Client: The target is the small ribosomal subunit protein uS17 from bacteria, possibly only one domain of it: MKKLKGTIVSDKMEKTRVVEISRLKKHSLYKKFIKVTRRFKAHDEKNEYKTGDEVIIEETRPISKDKRWKIVEKTKENKASEANETNEANEASEANEAIS
The binder is a 94-residue minibinder, and this is the starting design: QHYRETEAFVSLDAQKRILSALKKGKPVFFEAIDENGKVRQAFIPLFEPPPTEGVEEITIEFFDDNGNLWILTFDFSDPKKPPTLDVKILVKEQ

Modelled complex:
Amino acid sequence: MKKLKGTIVSDKMEKTRVVEISRLKKHSLYKKFIKVTRRFKAHDEKNEYKTGDEVIIEETRPISKDKRWKIVEKTKENKASEANETNEANEASEANEAIS
Amino acid sequence: QHYRETEAFVSLDAQKRILSALKKGKPVFFEAIDENGKVRQAFIPLFEPPPTEGVEEITIEFFDDNGNLWILTFDFSDPKKPPTLDVKILVKEQ
């Protein structure tokens, strides 16, 4: 069961939120930075999470044709699960400014 | 530090090569033509395939050798069609 930490970037759809997860990495051979950002549709049964919220999403069986994730908690206090990608997503956002 | 945004266009062959490189996690060279007709060359330093299962959209950002920021957006929202690619470049003014 996979958990990812991301930020809600859209709350326009009923019971559905778009969650964004970013990773910034430096290629070890070419010594060049690359930032990869993924967006997922995640289920929010109660419409309780809004754009700007930092959340944890969990992989589930498909709820609909396009939804394989659900939002399990809001992590504004940095109490998120210990998922490695979650920490990289936050660092990638800040590190992108530092590249220039 | 001043940037100007421009759209850029890549051939269908280049789009297929970029998508293949994304899926394989391999570096890729390609050319694009910006809105002013200027040919620009890019190198994406991929080294691992990003997971695409259940993804709506993937955006790749990297700098070229002139300090311009390239932004490639792959739209996976329609699972019945190949993903589409949008290319934008933030051109460094000085």
What is this target, and what does the site look like?

Consultant: uS17 is a protein of the small ribosomal subunit, where it binds ribosomal RNA. The site is mostly strands and strongly basic, with K2, R23, K25, K32, K35, R38, R39 and K41. Between those charges lie nonpolar and aromatic residues: Y30, F33, I34, V36, F40, W69 and I99. The binder meets it with a long loop, roughly residues 44 to 55, and with strand 4, which pairs backbone to backbone with the target's K35, T37 and R39. Every structure and every outcome here is computed by a model, not measured.

Client: The starting design is the first working design. How does L46F+P51D+V55A, all in the loop, change binding to the target?

Consultant: It is predicted to leave binding about as it is, so the working design stays. F46 still packs on I34 but loses L46's backbone hydrogen bond to H27. D51 gives up P51's packing on R38 for a salt bridge with K2, and A55 keeps V55's contact with F40 but not with R38. The new charge pair may offset the lost packing.

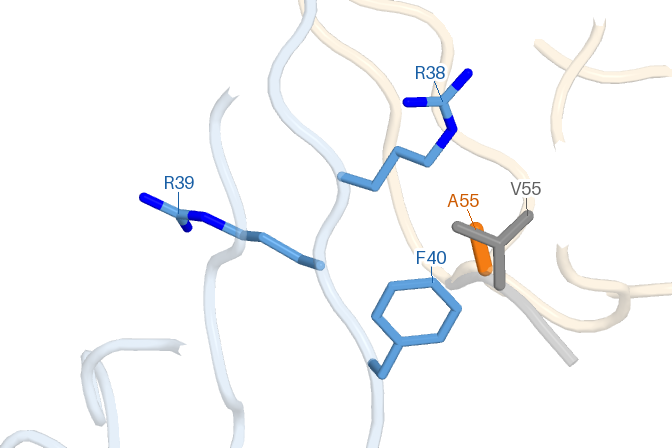
Close-up of V55A, with the old side chain in gray, the new one in orange and the target's R38, R39 and F40 in blue. Here and below, any dashes link polar atoms that lie close in one sampled model; some don't hold up in repeat predictions, and the text doesn't count them.

Client: How does F43V+P51Q, on strand 3 and in the loop, alter the interaction between binder and target?

Consultant: The interaction is predicted to stay essentially unaltered, and the working design stays. F43 packs on Y30 and K32, while V43 has no steady contact. Q51 exchanges packing on R38 for a hydrogen bond to it, and also packs on K2. A polar side chain among basic residues may make up for the missing ring.

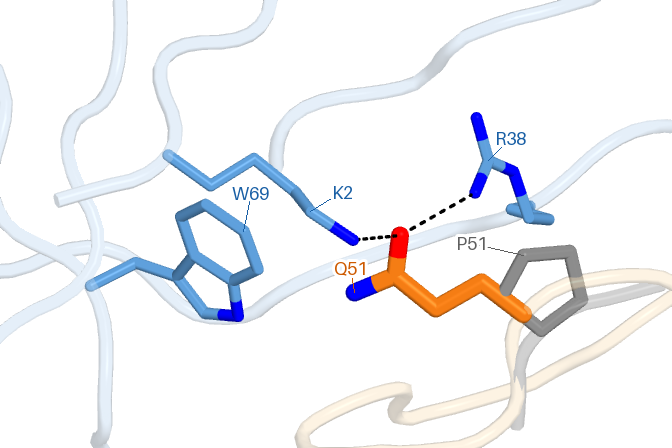
Close-up of P51Q beside the target's K2, R38 and W69.

Client: Does F47I+I58W do anything to binding at all? One is in the loop, the other on strand 4.

Consultant: Yes, the model has it weakening binding by a large margin, so the working design stays. F47 packs on K25 and H27; I47 packs on I34 instead. I58 barely meets the target, whereas W58 packs on V36 and R38. Meanwhile P50 loses V36 and I60 loses I34. The bulky tryptophan may crowd its neighbors, but the two changes can't be separated.

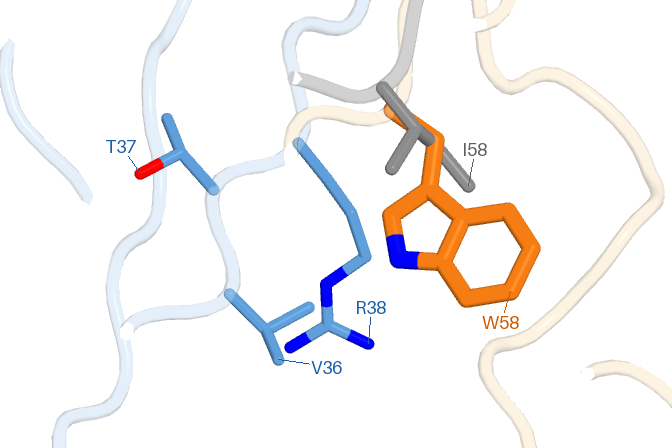
Close-up of I58W beside the target's V36, T37 and R38.

Client: Up, down or flat: how does F43Y+E57D+F63L affect binding?

Consultant: Flat, by prediction, and the working design stays. Y43 keeps the contact with Y30 but drops K32. D57, on strand 4, keeps everything E57 has with R39: backbone pairing, packing and a salt bridge. L63 loses F63's packing on I99. Keeping the acid opposite R39 may help the design hold level.

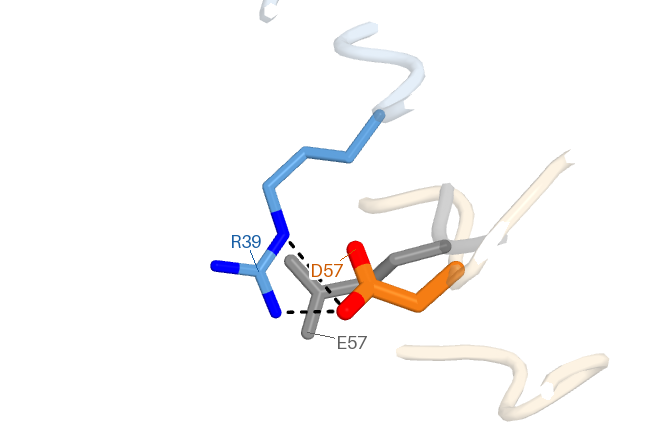
Close-up of E57D beside the target's R39.

Client: For binding to the target, is F47S+V55W+E61F an upgrade or a downgrade?

Consultant: A downgrade, and a large one in the predictions; the working design stays. F47 packs on K25 and H27, V55 on R38 and F40, and E61 on K35, with which it also pairs through the backbone. With all three changed, the model can't place these residues reliably, so there are no new contacts to explain the drop. Losing the ring at 47 may contribute.

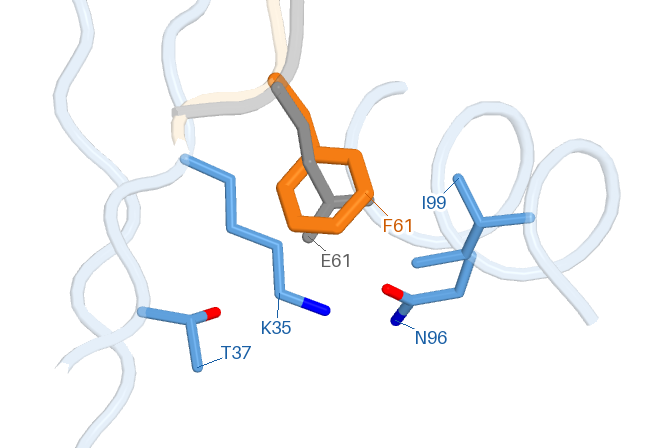
Close-up of E61F beside the target's K35, T37, N96 and I99.

Client: How does V39I+P50V, on strand 3 and in the loop, change binding?

Consultant: It is predicted to boost binding by a large margin, and it becomes the working design. Residue 39 has no steady target contact before or after. P50 packs on V36; V50 does too, and adds R38. Elsewhere, G54 gains a backbone hydrogen bond to W69, while E53 loses its salt bridge with R68. Valine's nonpolar side chain may suit V36, though V39I could also contribute.

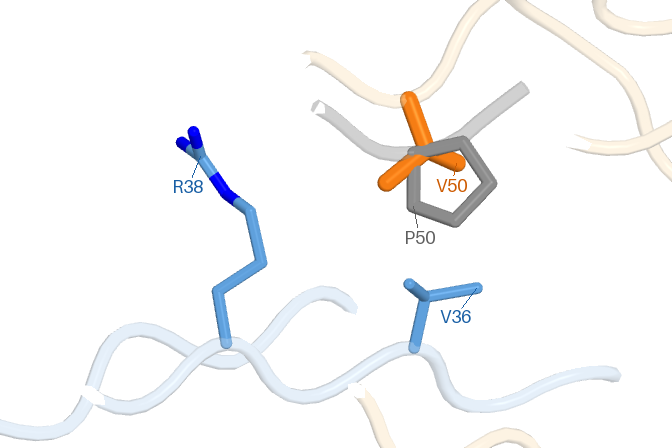
Close-up of P50V beside the target's V36 and R38.

Client: On that new working design, how does E53D+E56D+E61Q alter the interaction?

Consultant: The interaction is predicted to be enhanced, plainly though not hugely, and this becomes the working design. D53 keeps the loop's salt bridge with K2 but now sits near E59, a like charge. D56 keeps E56's backbone pairing with R39, its packing on F40 and K41, and its closeness to acidic D66. Q61 still pairs with K35's backbone but packs on I99 instead of K35. An uncharged side chain may suit I99 better, though no single change can be credited.

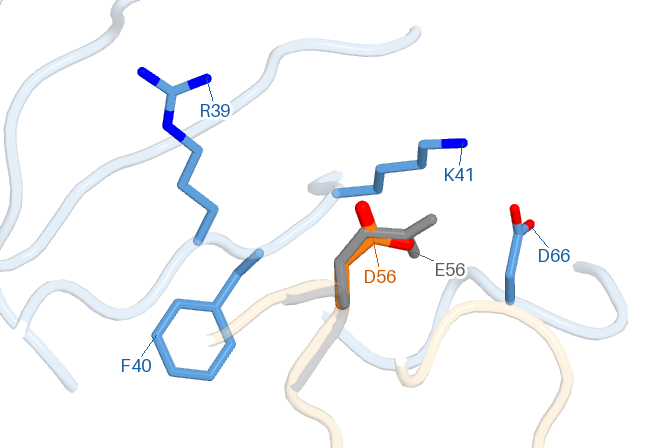
Close-up of E56D beside the target's R39, F40, K41 and D66.

Client: Does V55I+F62L do anything to binding at all?

Consultant: Yes, it is expected to weaken it by a large margin, so the working design stays. I55 packs on R38 and F40 just as V55 does, and L62, on strand 4, grazes F33 just as F62 does. I58 loses R38, while E57 gains packing on R39. These contacts don't explain so large a drop.

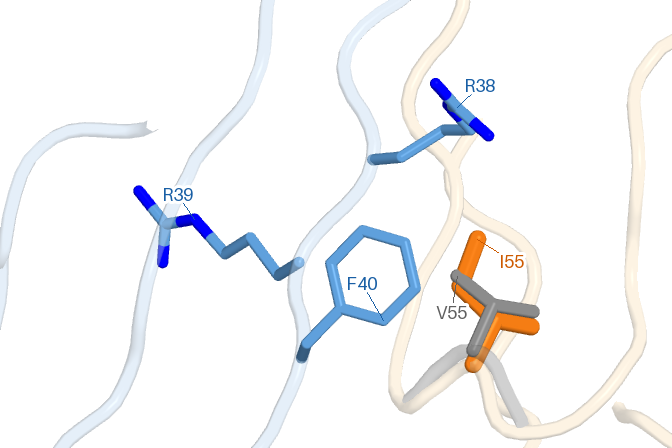
Close-up of V55I beside the target's R38, R39 and F40.

Client: Up, down or flat: how does G54F+I58H affect binding?

Consultant: Down, and far down, in the model; the working design stays. G54 gives W69 a backbone hydrogen bond and I58 packs on R38, but neither replacement is placed with confidence. Phenylalanine may simply be too bulky where glycine has no side chain, though I58H is an equal suspect.

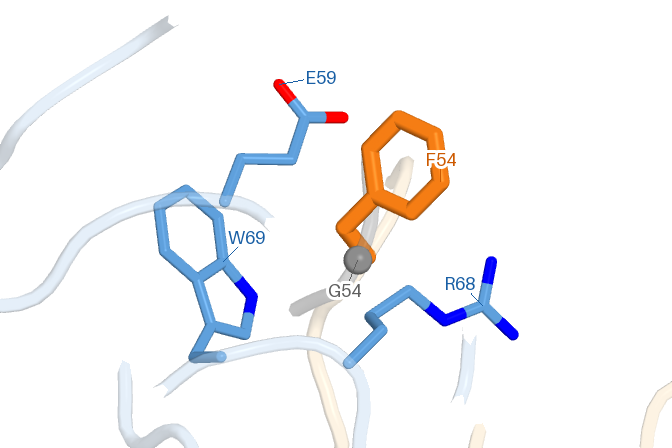
Close-up of G54F beside the target's E59, R68 and W69.

Client: Is I58T+F62L an upgrade or a downgrade?

Consultant: A downgrade, again predicted to be large, and the working design stays. T58 loses I58's packing on R38, and L62 still only grazes F33. L46 and F47 both lose I34, E48 swaps its salt bridge from R23 to K25, and Q61 gains packing on K35. Polar threonine may suit this spot less than isoleucine, but F62L comes with it.

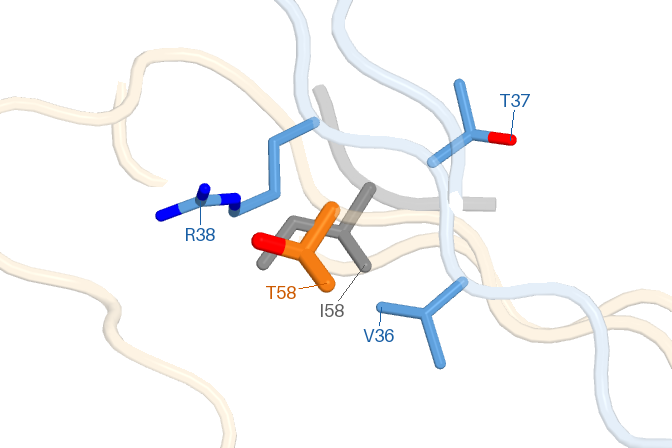
Close-up of I58T beside the target's V36, T37 and R38.

Client: How does L46F+P51D+I58V change binding?

Consultant: It is predicted to leave binding much as it is, so the working design stays. F46 keeps I34 but loses the backbone hydrogen bond to H27. D51 trades packing on R38 for a backbone hydrogen bond to it and a salt bridge with K2. V58 only grazes the target, F63 loses I99, and D56 gains a salt bridge with K41. The added charge pairs may balance the losses.

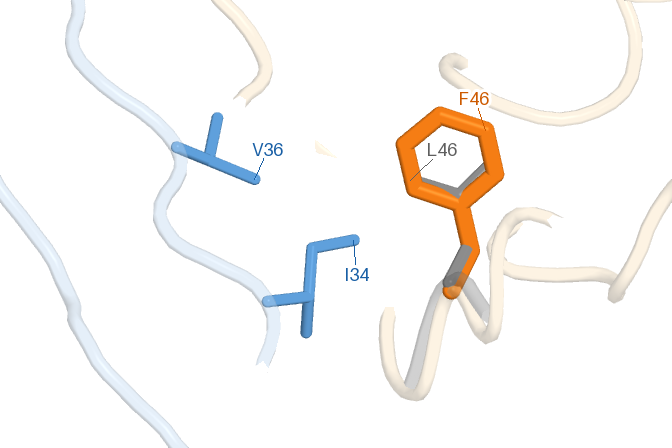
Close-up of L46F beside the target's I34 and V36.

Client: How does F43W+V55A+E57A alter the interaction?

Consultant: The interaction is predicted to be diminished, and the working design stays. W43 keeps Y30 and adds K32, but A55 loses R38. A57 keeps the backbone pairing with R39 and packs on it. Nearby, V50 loses R38 and D56 loses F40. Removing the negative charge at 57, close to R39, may hurt, though the changes aren't separated.

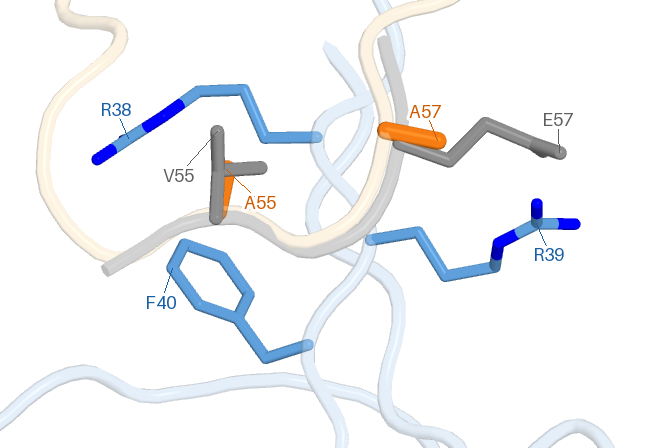
Close-up of E57A and V55A beside the target's R38, R39 and F40.

Client: Does F47P+V55A+Q61E do anything to binding at all?

Consultant: Yes, it is predicted to weaken it, and the working design stays. P47 keeps K25 and H27 but loses I34, A55 loses R38, and E61 packs on K35 rather than I99. L46 loses I34 and V50 loses R38. E48 gains K25, and D56 gains a hydrogen bond to K41's backbone, but these don't compensate. The missing ring at 47 may be part of the cost.

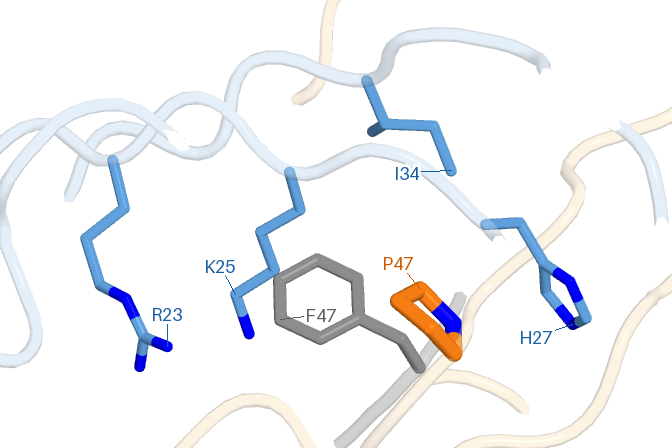
Close-up of F47P beside the target's R23, K25, H27 and I34.

Client: Up, down or flat: how does I60Y+P79W, on strand 4 and in a distant loop, affect binding?

Consultant: Down, by a large predicted margin; the working design stays. Y60 keeps I34 and adds V36, W79 packs on K65 where P79 only grazes it, and D56 gains a salt bridge with K41. Only L46's packing on I34 is lost. Contacts mostly grow, so they don't explain the fall; added bulk may strain the fit.

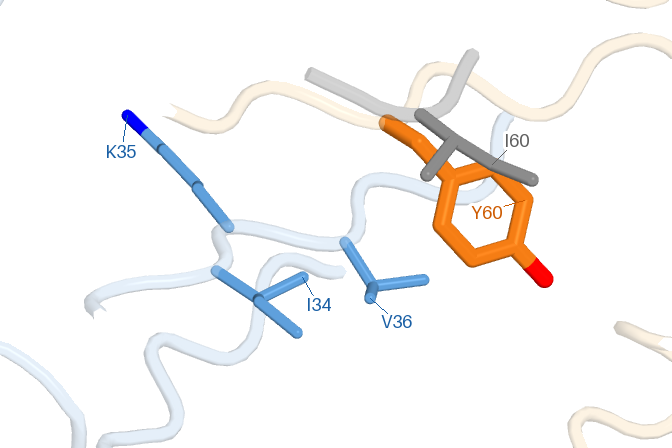
Close-up of I60Y beside the target's I34, K35 and V36.

Client: Is F43W+V55F+T59H an upgrade or a downgrade?

Consultant: A downgrade, and a large one by prediction; the working design stays. W43 adds K32, F55 adds W69, and H59 keeps T59's backbone pairing with T37 while packing on it too. But V50 and P51 both lose R38. Three bulkier side chains together may disturb the neighboring loop.

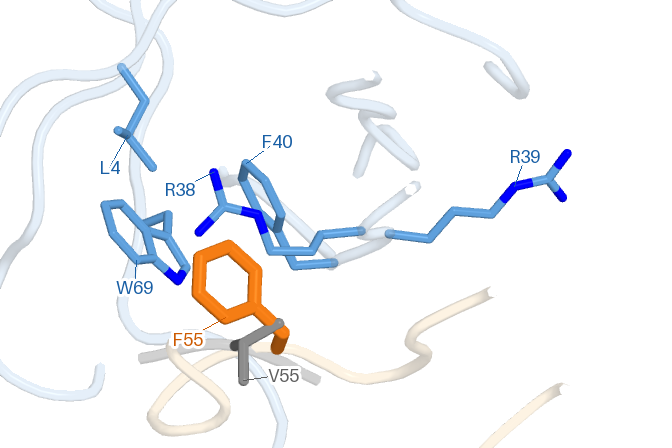
Close-up of V55F beside the target's L4, R38, R39, F40 and W69.

Client: And D65E+S77G+P79I, all in loops:, how does it change binding?

Consultant: It is predicted to leave binding about as it is, and the working design stays. E65 only grazes K32, losing D65's salt bridge. G77 grazes D66 as S77 does, and I79 lightly touches K65 and R68. F63 loses I99. These side chains may contribute little to begin with.

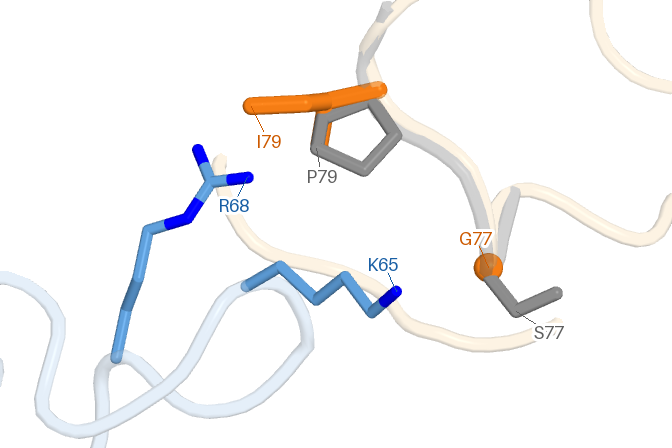
Close-up of P79I and S77G beside the target's K65 and R68.

Client: Which design ends up best?

Consultant: The one carrying V39I+P50V and E53D+E56D+E61Q, predicted to bind far better than the start. Its full sequence: QHYRETEAFVSLDAQKRILSALKKGKPVFFEAIDENGKIRQAFIPLFEPVPTDGVDEITIQFFDDNGNLWILTFDFSDPKKPPTLDVKILVKEQ

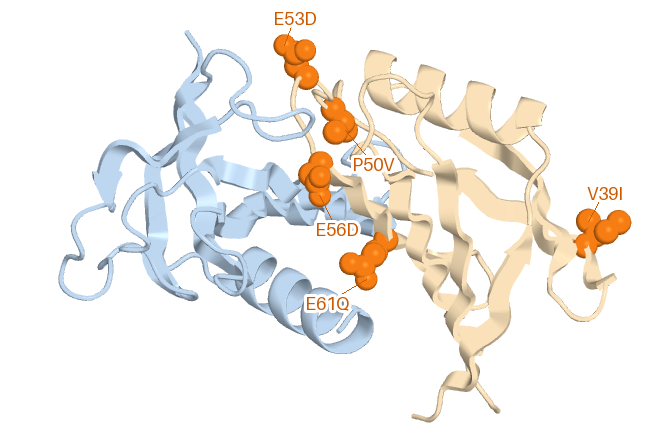
The whole final complex, with the target in pale blue, the binder in pale orange and the side chains that differ from the start as orange spheres.

Client: So what does this target want from a binder?

Consultant: The predictions favor a strand that pairs with K35, T37 and R39, beside a loop that covers the nonpolar patches between the basic residues. At 50, valine over V36 and R38 is favored, though it arrives with V39I. At 47, keep the aromatic ring over K25, H27 and I34: isoleucine, serine and proline all appear only in weaker designs, never alone. At 58, stay nonpolar and modest in size; valine holds level, while tryptophan, histidine and threonine sit in designs that fall far.

Acids suit the basic rim: aspartate at 53 reaches K2, and either acid at 57 faces R39. At 61, glutamine looks preferable to glutamate, with the credit shared. Positions 43, 46, 51 and 65 tolerate some substitution. Avoid adding bulk at 54, 55 or 60, and be wary of F62L, which is in two designs that drop sharply. Most of these changes are tested in company, so each is a lead to test singly, not a rule.